The target was a BIG2 domain-containing protein from an Armatimonadota bacterium.

Target sequence: MSETQYWDVFPKSIKVSKVAYPVSVSLTLRGTPRGTVIFESANTGVATVSAEGVVSLGTTLGGSEITVYDSDDRDSVRFVRVEVVEYGKSDIQVS

Starting nanobody, numbered sequentially along its chain: QVQLQESGGGLVQAGDSLRLSCAASGRTDNIKAMGWFRQAPGKEREFVAASDDGTYYADSVKGRFTISRNNAKNTVYLQMNSLKPEDTAVYYCVALRMIIDEDTGEIELINYWGQGTQVTVSS

Predicted complex (target, then binder):
């Protein structure tokens, strides 16, 4: 709810079936942080995130957590869960 | 559900050109990206090119292959110039569809794959 948060980030979760090329998904900020918003990926082998909030992922299986915080209010932290999963085992097994 | 149909493969000589096409049908309103992969005999499937916000190429094809996309037709093309025997492979079209769960705010990106089209480049 916007009345309980002075800023927020969306989406809260990104799930990608493994691709053999990188894909980008932009995170969206709502509201007005007090300082600079900083994005960090806990596992850059699975997903990276730019200073502008562009998440790049899809080629490496696994998960990461994107931490999004206000540099002028370090307790004001948001999380975006990102995952790269294997597509179904029978998905397109064309011999 | 997205269905992909490749066309344009064939047998050519080294130095020739080919143009592959892939048309998507079904639920095509949320296709974020389309692209191409290839698999040569005895090798792992490898990325060739993709059209998303921009264009992306594997190093082995840069300068020789050009990807283009007609979003109105949900069709992607791969222009392959200066073909080499090393380009011999089955070429697969792929589409990445974005699914948004409005209840949870989650985004899911799912690959759909075509059946493949054979490209053979003789020396």
């Amino acid at each position: 709810m916007s009345e309980t948060q002075y800023w927020d980030v969306f989406p809260k979760s990104i799930k990608v079936s493994k691709v053999a090329y990188p894909v980008s998904v932009s995170l969206t900020l709502r509201g007005t942080p007090r300082g600079t918003v900083i994005f960090e990926s806990a596992n850059t082998g699975v997903a990276t995130v730019s200073a502008e909030g562009v998440v790049s992922l899809g080629t490496t299986l696994g998960g990461s957590e994107i931490t999004v915080y206000d540099s002028d209010d370090r307790d004001s932290v948001r999380f975006v869960r990102v995952e790269v999963v294997e597509y179904g085992k029978s998905d397109i097994q064309v011999s | 559900q997205v269905q992909l149909q490749e066309s344009g493969g064939g047998l050519v000589q080294a130095g020739d050109s080919l143009r592959l096409s892939c048309a998507a049908s079904g639920r095509t309103d949320n296709i974020k990206a389309m692209g191409w992969f290839r698999q040569a005999p005895g090798k792992e499937r490898e990325f060739v090119a993709a059209s998303d916000d921009g264009t992306y190429y594997a190093d082995s094809v840069k300068g020789r292959f050009t990807i283009s996309r007609n979003n109105a037709k949900n069709t992607v093309y791969l222009q392959m110039n200066s073909l080499k025997p090393e380009d011999t492979a089955v070429y697969y079209c792929v589409a990445l569809r974005m699914i948004i769960d409005e209840d949870t705010g989650e985004i899911e990106l799912i690959n759909y794959w075509g059946q493949g089209t054979q490209v053979t480049v003789s020396s």

All structures were computer models, and the effects on binding were predicted from them rather than measured.

## Glutamine at 109

The first swap put glutamine in place of Leu109 in the binder's CDR3 loop. The leucine lay against target Val16 and paired its backbone with those of Lys15 and Ser17. This variant was predicted to bind more weakly than the starting design, which remained the current lead. It had no reliable pose, but a polar amide probably made a poor partner for valine.

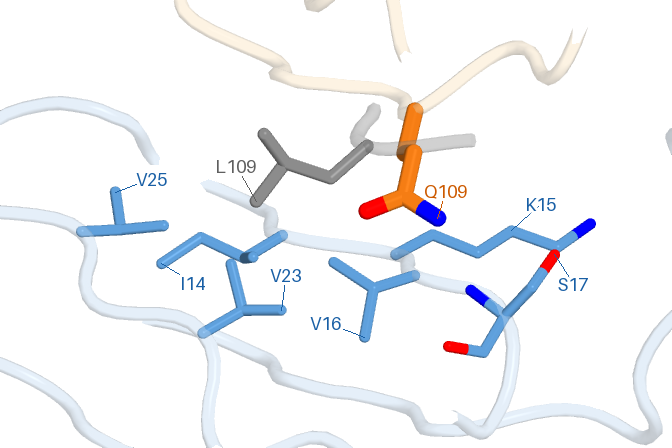
Glutamine (orange) in place of Leu109 (gray), with target Lys15, Val16 and Ser17 in blue. The close-ups each come from a single predicted structure, whose polar contacts are dashed; the description keeps to bonds found in a majority of the models.

## Arginine at 109

Arginine was tried in place of the same Leu109, beside target Val16. The predicted change in binding was a large decrease. No dependable pose emerged; burying a charge by that valine, with target Lys15 nearby, may have been costly.

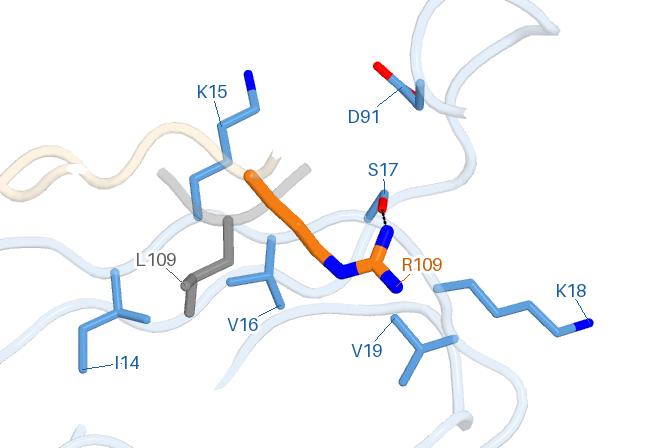
Arginine in place of Leu109, with target Lys15, Val16 and Lys18.

## Tyrosine at 110

Tyrosine went in place of CDR3 Ile110, which only grazed target Ser17. Once it was introduced, predicted binding weakened. The complex could not be modelled with confidence, though the position may have been sensitive to side-chain shape.

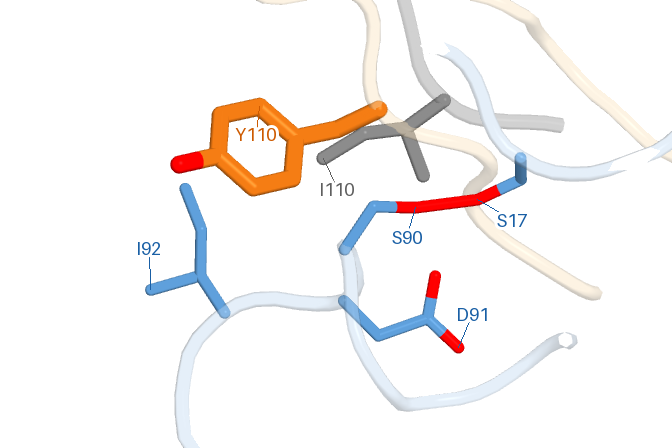
Tyrosine in place of Ile110, with target Ser17, Ser90 and Ile92.

## Glutamine at 111

Glutamine was put in place of CDR3 Asn111, which hydrogen-bonded to the backbone of target Lys18. The variant was a stronger predicted binder and became the current lead. Gln111 kept the bond and also reached target Val19 and Tyr87, while binder Lys32 gained contact with target Val23. The extra methylene probably added reach without sacrificing the amide.

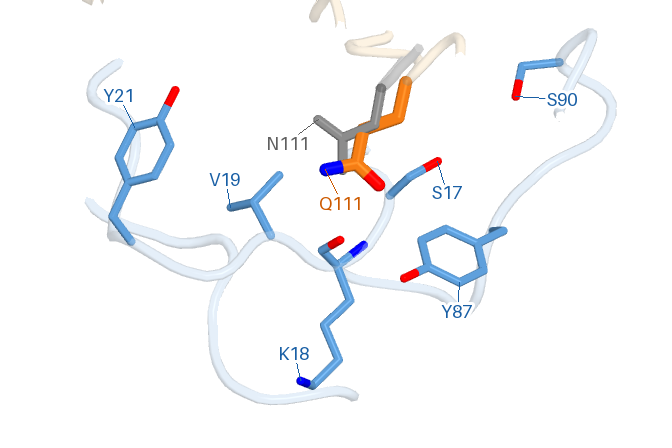
Glutamine in place of Asn111, with target Lys18, Val19 and Tyr87.

## Asparagine at 56

In CDR2, asparagine went in place of Tyr56, which rested against target Tyr21. Computed binding fell sharply. No trustworthy pose was found, but a small amide presumably could not replace the broad surface that one aromatic ring offers another.

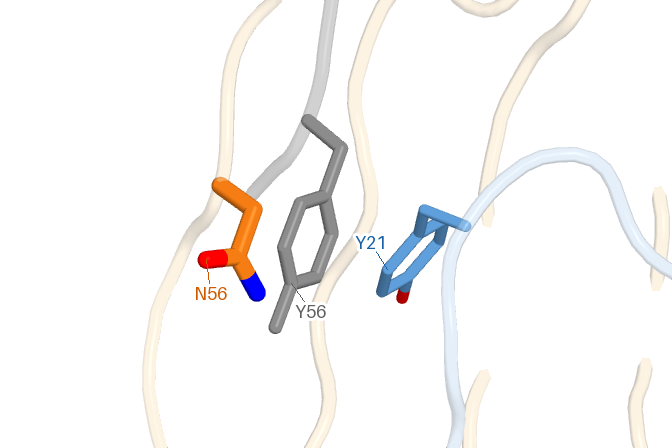
Asparagine in place of Tyr56, with target Tyr21.

## Glutamate at 52

Glutamate was tried in place of CDR2 Asp52, which touched and hydrogen-bonded to target Tyr21. With this swap the nanobody became a tighter predicted binder, and the current lead. Glu52 bonded instead to the backbone of target Ser24, while binder Ala33 met target Tyr21 and binder Tyr56 met target Pro22. The longer acid may have let its neighbours settle closer by taking a different partner.

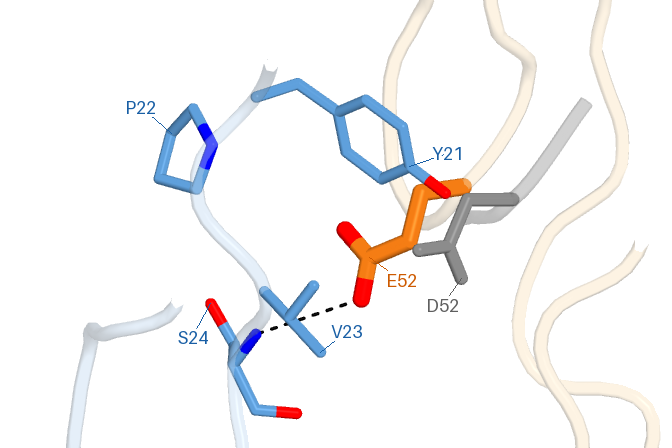
Glutamate in place of Asp52, with target Tyr21, Pro22 and Ser24.

## Lysine at 53

Lysine went in place of CDR2 Asp53, which made only glancing contact with target Ser24. The variant was predicted to bind about as well as the current lead and was not kept. Lysine also just brushed that serine, suggesting that charge mattered little at this edge.

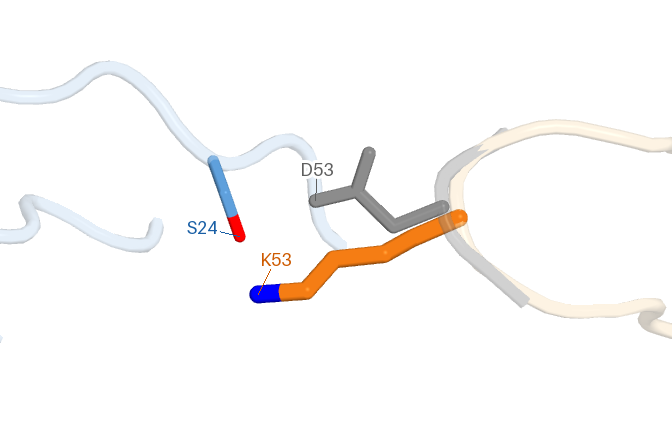
Lysine in place of Asp53, with target Ser24.

## Phenylalanine at 109

Phenylalanine was put in place of binder Leu109, which still touched target Val16 and bonded to Lys15 and Ser17. The computed effect was a large loss of binding. The ring reached target Ile14, Val16, Val23 and Val25, but the bonds to Ser17 disappeared, as did binder Lys32's contact with Val23. Its bulk probably pried the paired backbones apart.

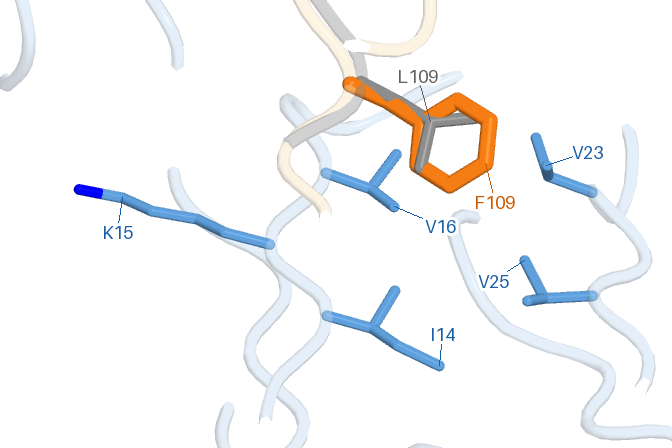
Phenylalanine in place of Leu109, with target Ile14, Val16, Val23 and Val25.

## Asparagine at 107

Asparagine went in place of CDR3 Ile107, which leaned on target Pro11 and made backbone bonds with Ser13 and Lys15. Once it was present, predicted binding became far weaker. The pose was uncertain, but a polar group may have been unwelcome beside the nonpolar proline ring.

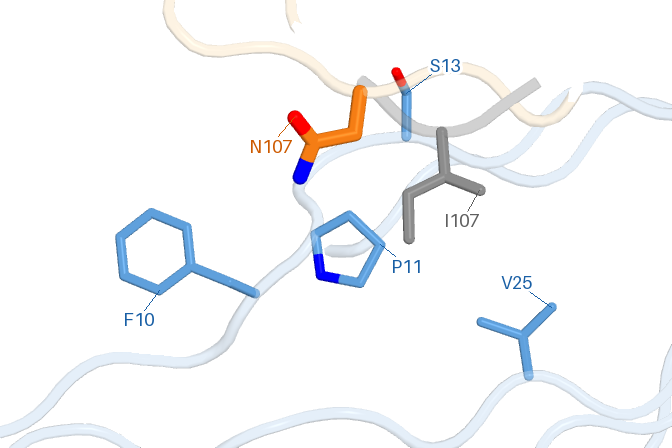
Asparagine in place of Ile107, with target Phe10, Pro11 and Val25.

## Asparagine at 111

Asparagine was restored in place of binder Gln111, which in the current lead only skimmed target Ser17, Lys18, Val19, Tyr21 and Tyr87. This variant was a weaker predicted binder, so glutamine stayed. Asparagine made the same faint contacts except with Tyr21. Shorter reach may have mattered, though such light contacts explained little.

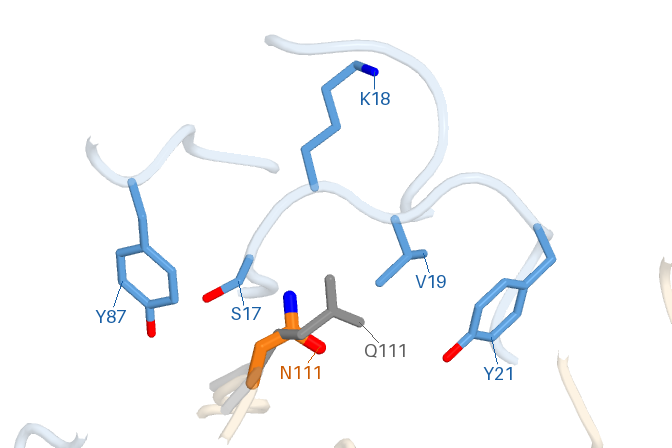
Asparagine in place of Gln111, with target Val19, Tyr21 and Tyr87.

## Tyrosine at 109

Tyrosine was tried in place of binder Leu109, the partner of target Val16. The predicted result was a steep drop in binding. Without a reliable pose, crowding by the ring could only be inferred from the phenylalanine variant.

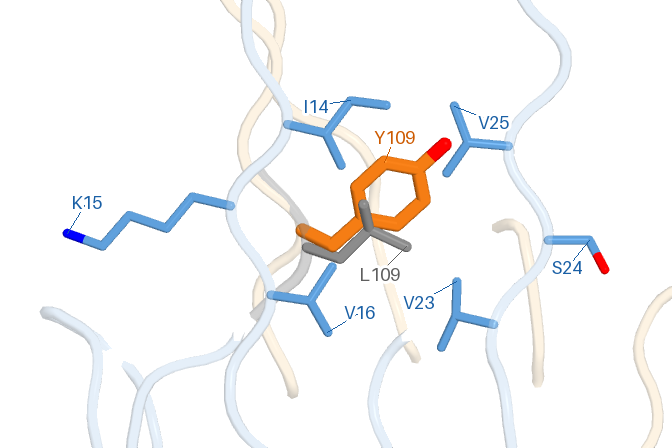
Tyrosine in place of Leu109, with target Val16, Val23 and Val25.

## Threonine at 107

Threonine went in place of binder Ile107, next to target Pro11. With it, the nanobody became a much weaker predicted binder. The proline contact and backbone bonds survived, although binder Lys32 left target Val23. Both side chains branch at the beta carbon, so the polar hydroxyl was a likely cause.

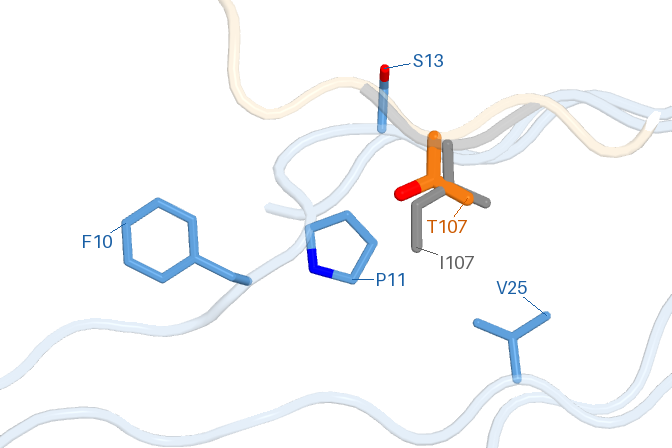
Threonine in place of Ile107, with target Phe10, Pro11 and Ser13.

## Leucine at 110

Leucine was put in place of binder Ile110, which lightly touched target Ser17 and Ile92. The variant was predicted to bind far more weakly than the current lead. Leucine grazed target Ser90 and Ile92, and binder Gln111 engaged target Lys18 and Tyr87. However, binder Leu109 lost its backbone pairing with target Ser17, and binder Tyr56 parted from target Pro22. Beta-branched isoleucine may have helped hold the strand extended.

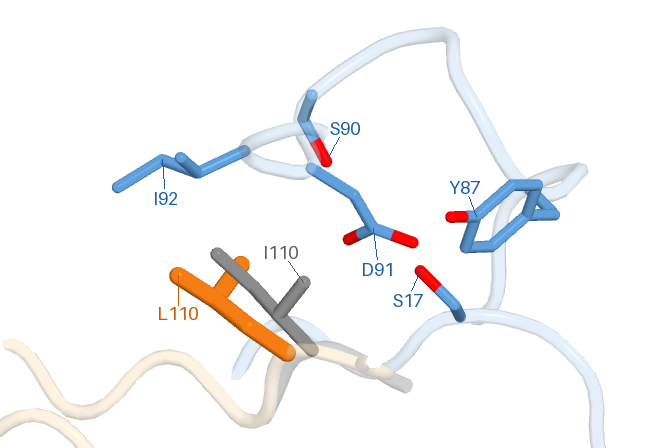
Leucine in place of Ile110, with target Ser17, Ser90 and Ile92.

## Serine at 105

Serine went in place of CDR3 Gly105, whose backbone bonded to that of target Lys12. Predicted binding increased, and the variant became the current lead. Ser105 touched target Phe10 and Lys12, extended the backbone pairing to Ser13, and added a side-chain bond to the Lys12 backbone. Binder Ile107 gained target Phe10 and Val25, although binder Glu52 lost its bond to target Ser24. The small hydroxyl probably helped fasten this end of the strand.

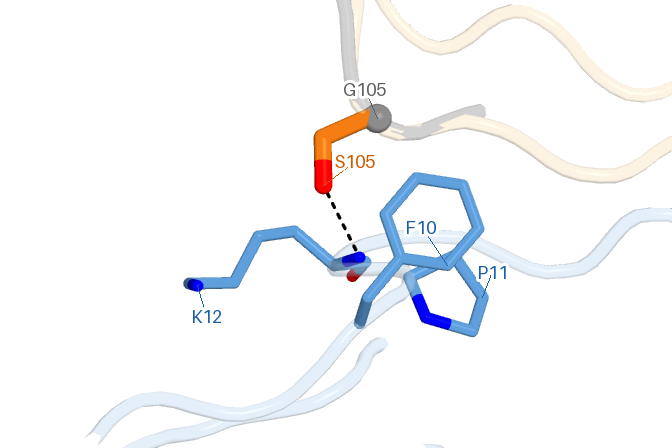
Serine in place of Gly105, with target Phe10, Pro11 and Lys12.

## Threonine at 109

Threonine was tried in place of binder Leu109, now nestled against target Val16, Val23 and Val25. After the swap, modelled binding became far weaker. Threonine kept only Val16 of these and lost backbone pairing with target Ser17, bonding to it by the side chain instead. Binder Glu52 regained target Ser24, but binder Ile100 and Glu102 left target Phe10, and Glu102's salt bridge to target Arg30 broke. Threonine was probably too short and polar for the valine patch.

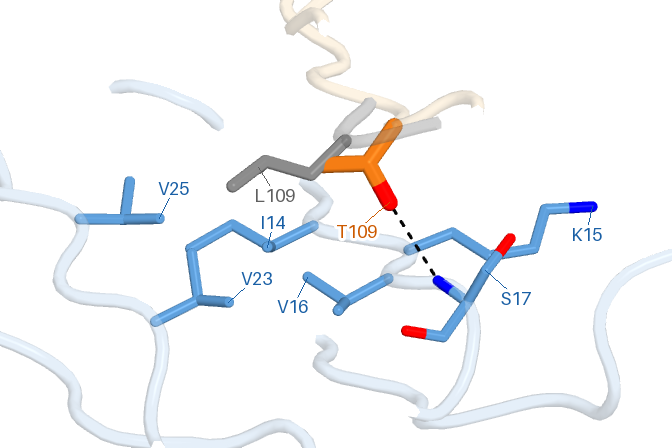
Threonine in place of Leu109, with target Val16, Ser17, Val23 and Val25.

## Leucine at 98

Leucine went in place of CDR3 Met98, which had no lasting contact with the target. This variant was a weaker predicted binder than the current lead. Leucine found no steady partner either, but binder Ser105 lost its side-chain bond to target Lys12. Direct contacts offered no explanation; the loop's shape may have shifted.

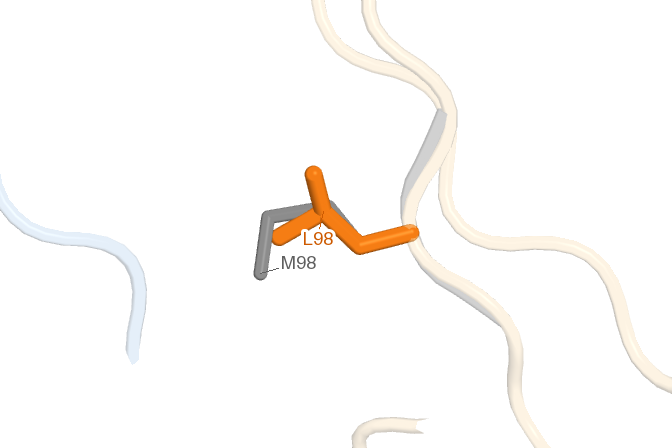
Leucine in place of Met98, with no target residue near enough to draw.

## Aspartate at 111

Aspartate was put in place of binder Gln111, whose backbone bonded to target Ser17. The computed change in binding was a large decrease. Asp111 hydrogen-bonded to target Ser17 and the Gly88 backbone, and lay against Ser17 and Tyr87. Meanwhile, binder Leu109 lost a bond to target Ser17, and binder Ala33 left target Tyr21. The new bonds perhaps failed to repay those losses and the cost of stripping water from a carboxylate.

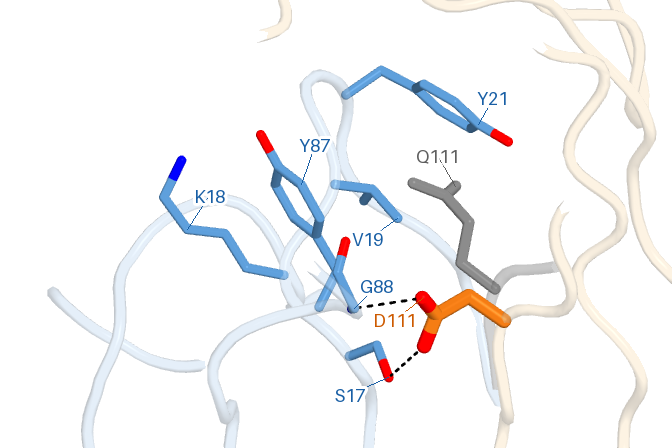
Aspartate in place of Gln111, with target Ser17, Tyr87 and Gly88.

## Alanine at 107

Alanine went in place of binder Ile107, which by now touched target Phe10, Pro11 and Val25. Predicted binding became neither appreciably tighter nor weaker, and isoleucine was retained. Alanine kept the Pro11 contact and backbone bonds. Binder Ile100 and Glu102 lost target Phe10, and the salt bridge to target Arg30 opened, but binder Glu52 gained target Val23 and Ser24, and binder Met98 reached target Val25. These gains may have compensated, and the position seemed to tolerate lost bulk better than added polarity, although the polar swaps were made on an earlier lead.

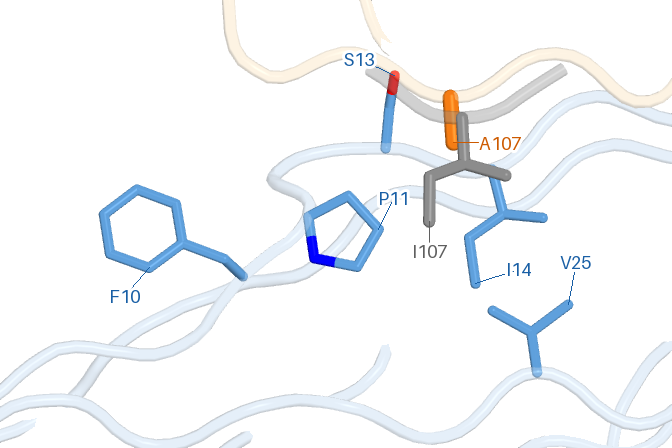
Alanine in place of Ile107, with target Phe10, Pro11 and Val25.

## The resulting design

The best design carried glutamate in place of Asp52, serine in place of Gly105 and glutamine in place of Asn111. It was predicted to bind far better than the start, with moderate confidence in the modelled interface.

Final sequence: QVQLQESGGGLVQAGDSLRLSCAASGRTDNIKAMGWFRQAPGKEREFVAASEDGTYYADSVKGRFTISRNNAKNTVYLQMNSLKPEDTAVYYCVALRMIIDEDTSEIELIQYWGQGTQVTVSS

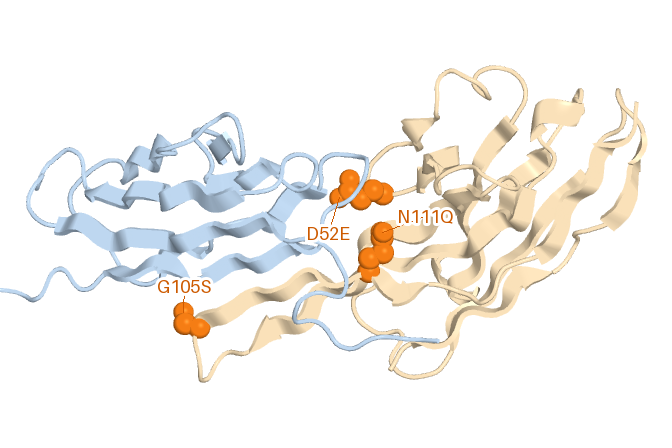
The final complex, with the target pale blue, the binder pale orange and the changed side chains as orange spheres.

## What the target wanted

The predictions favored a CDR3 strand whose residues 105, 107 and 109 paired with the target backbone at Lys12, Ser13, Lys15 and Ser17. Along it, they preferred a small hydrogen-bonding serine at 105, a nonpolar residue at 107, leucine at 109 against the target's valines, beta-branched isoleucine at 110 and a long neutral amide at 111. Near target Tyr21, they favored aromatic Tyr56 and the longer acid Glu52 on the binder.

They disfavored polar, charged or aromatic residues at binder position 109, polar ones at 107, shorter or acidic ones at 111, and leucine at 98 or 110. Added contacts did not improve predicted binding when Leu109's backbone bonds to target Ser17 were lost along the way.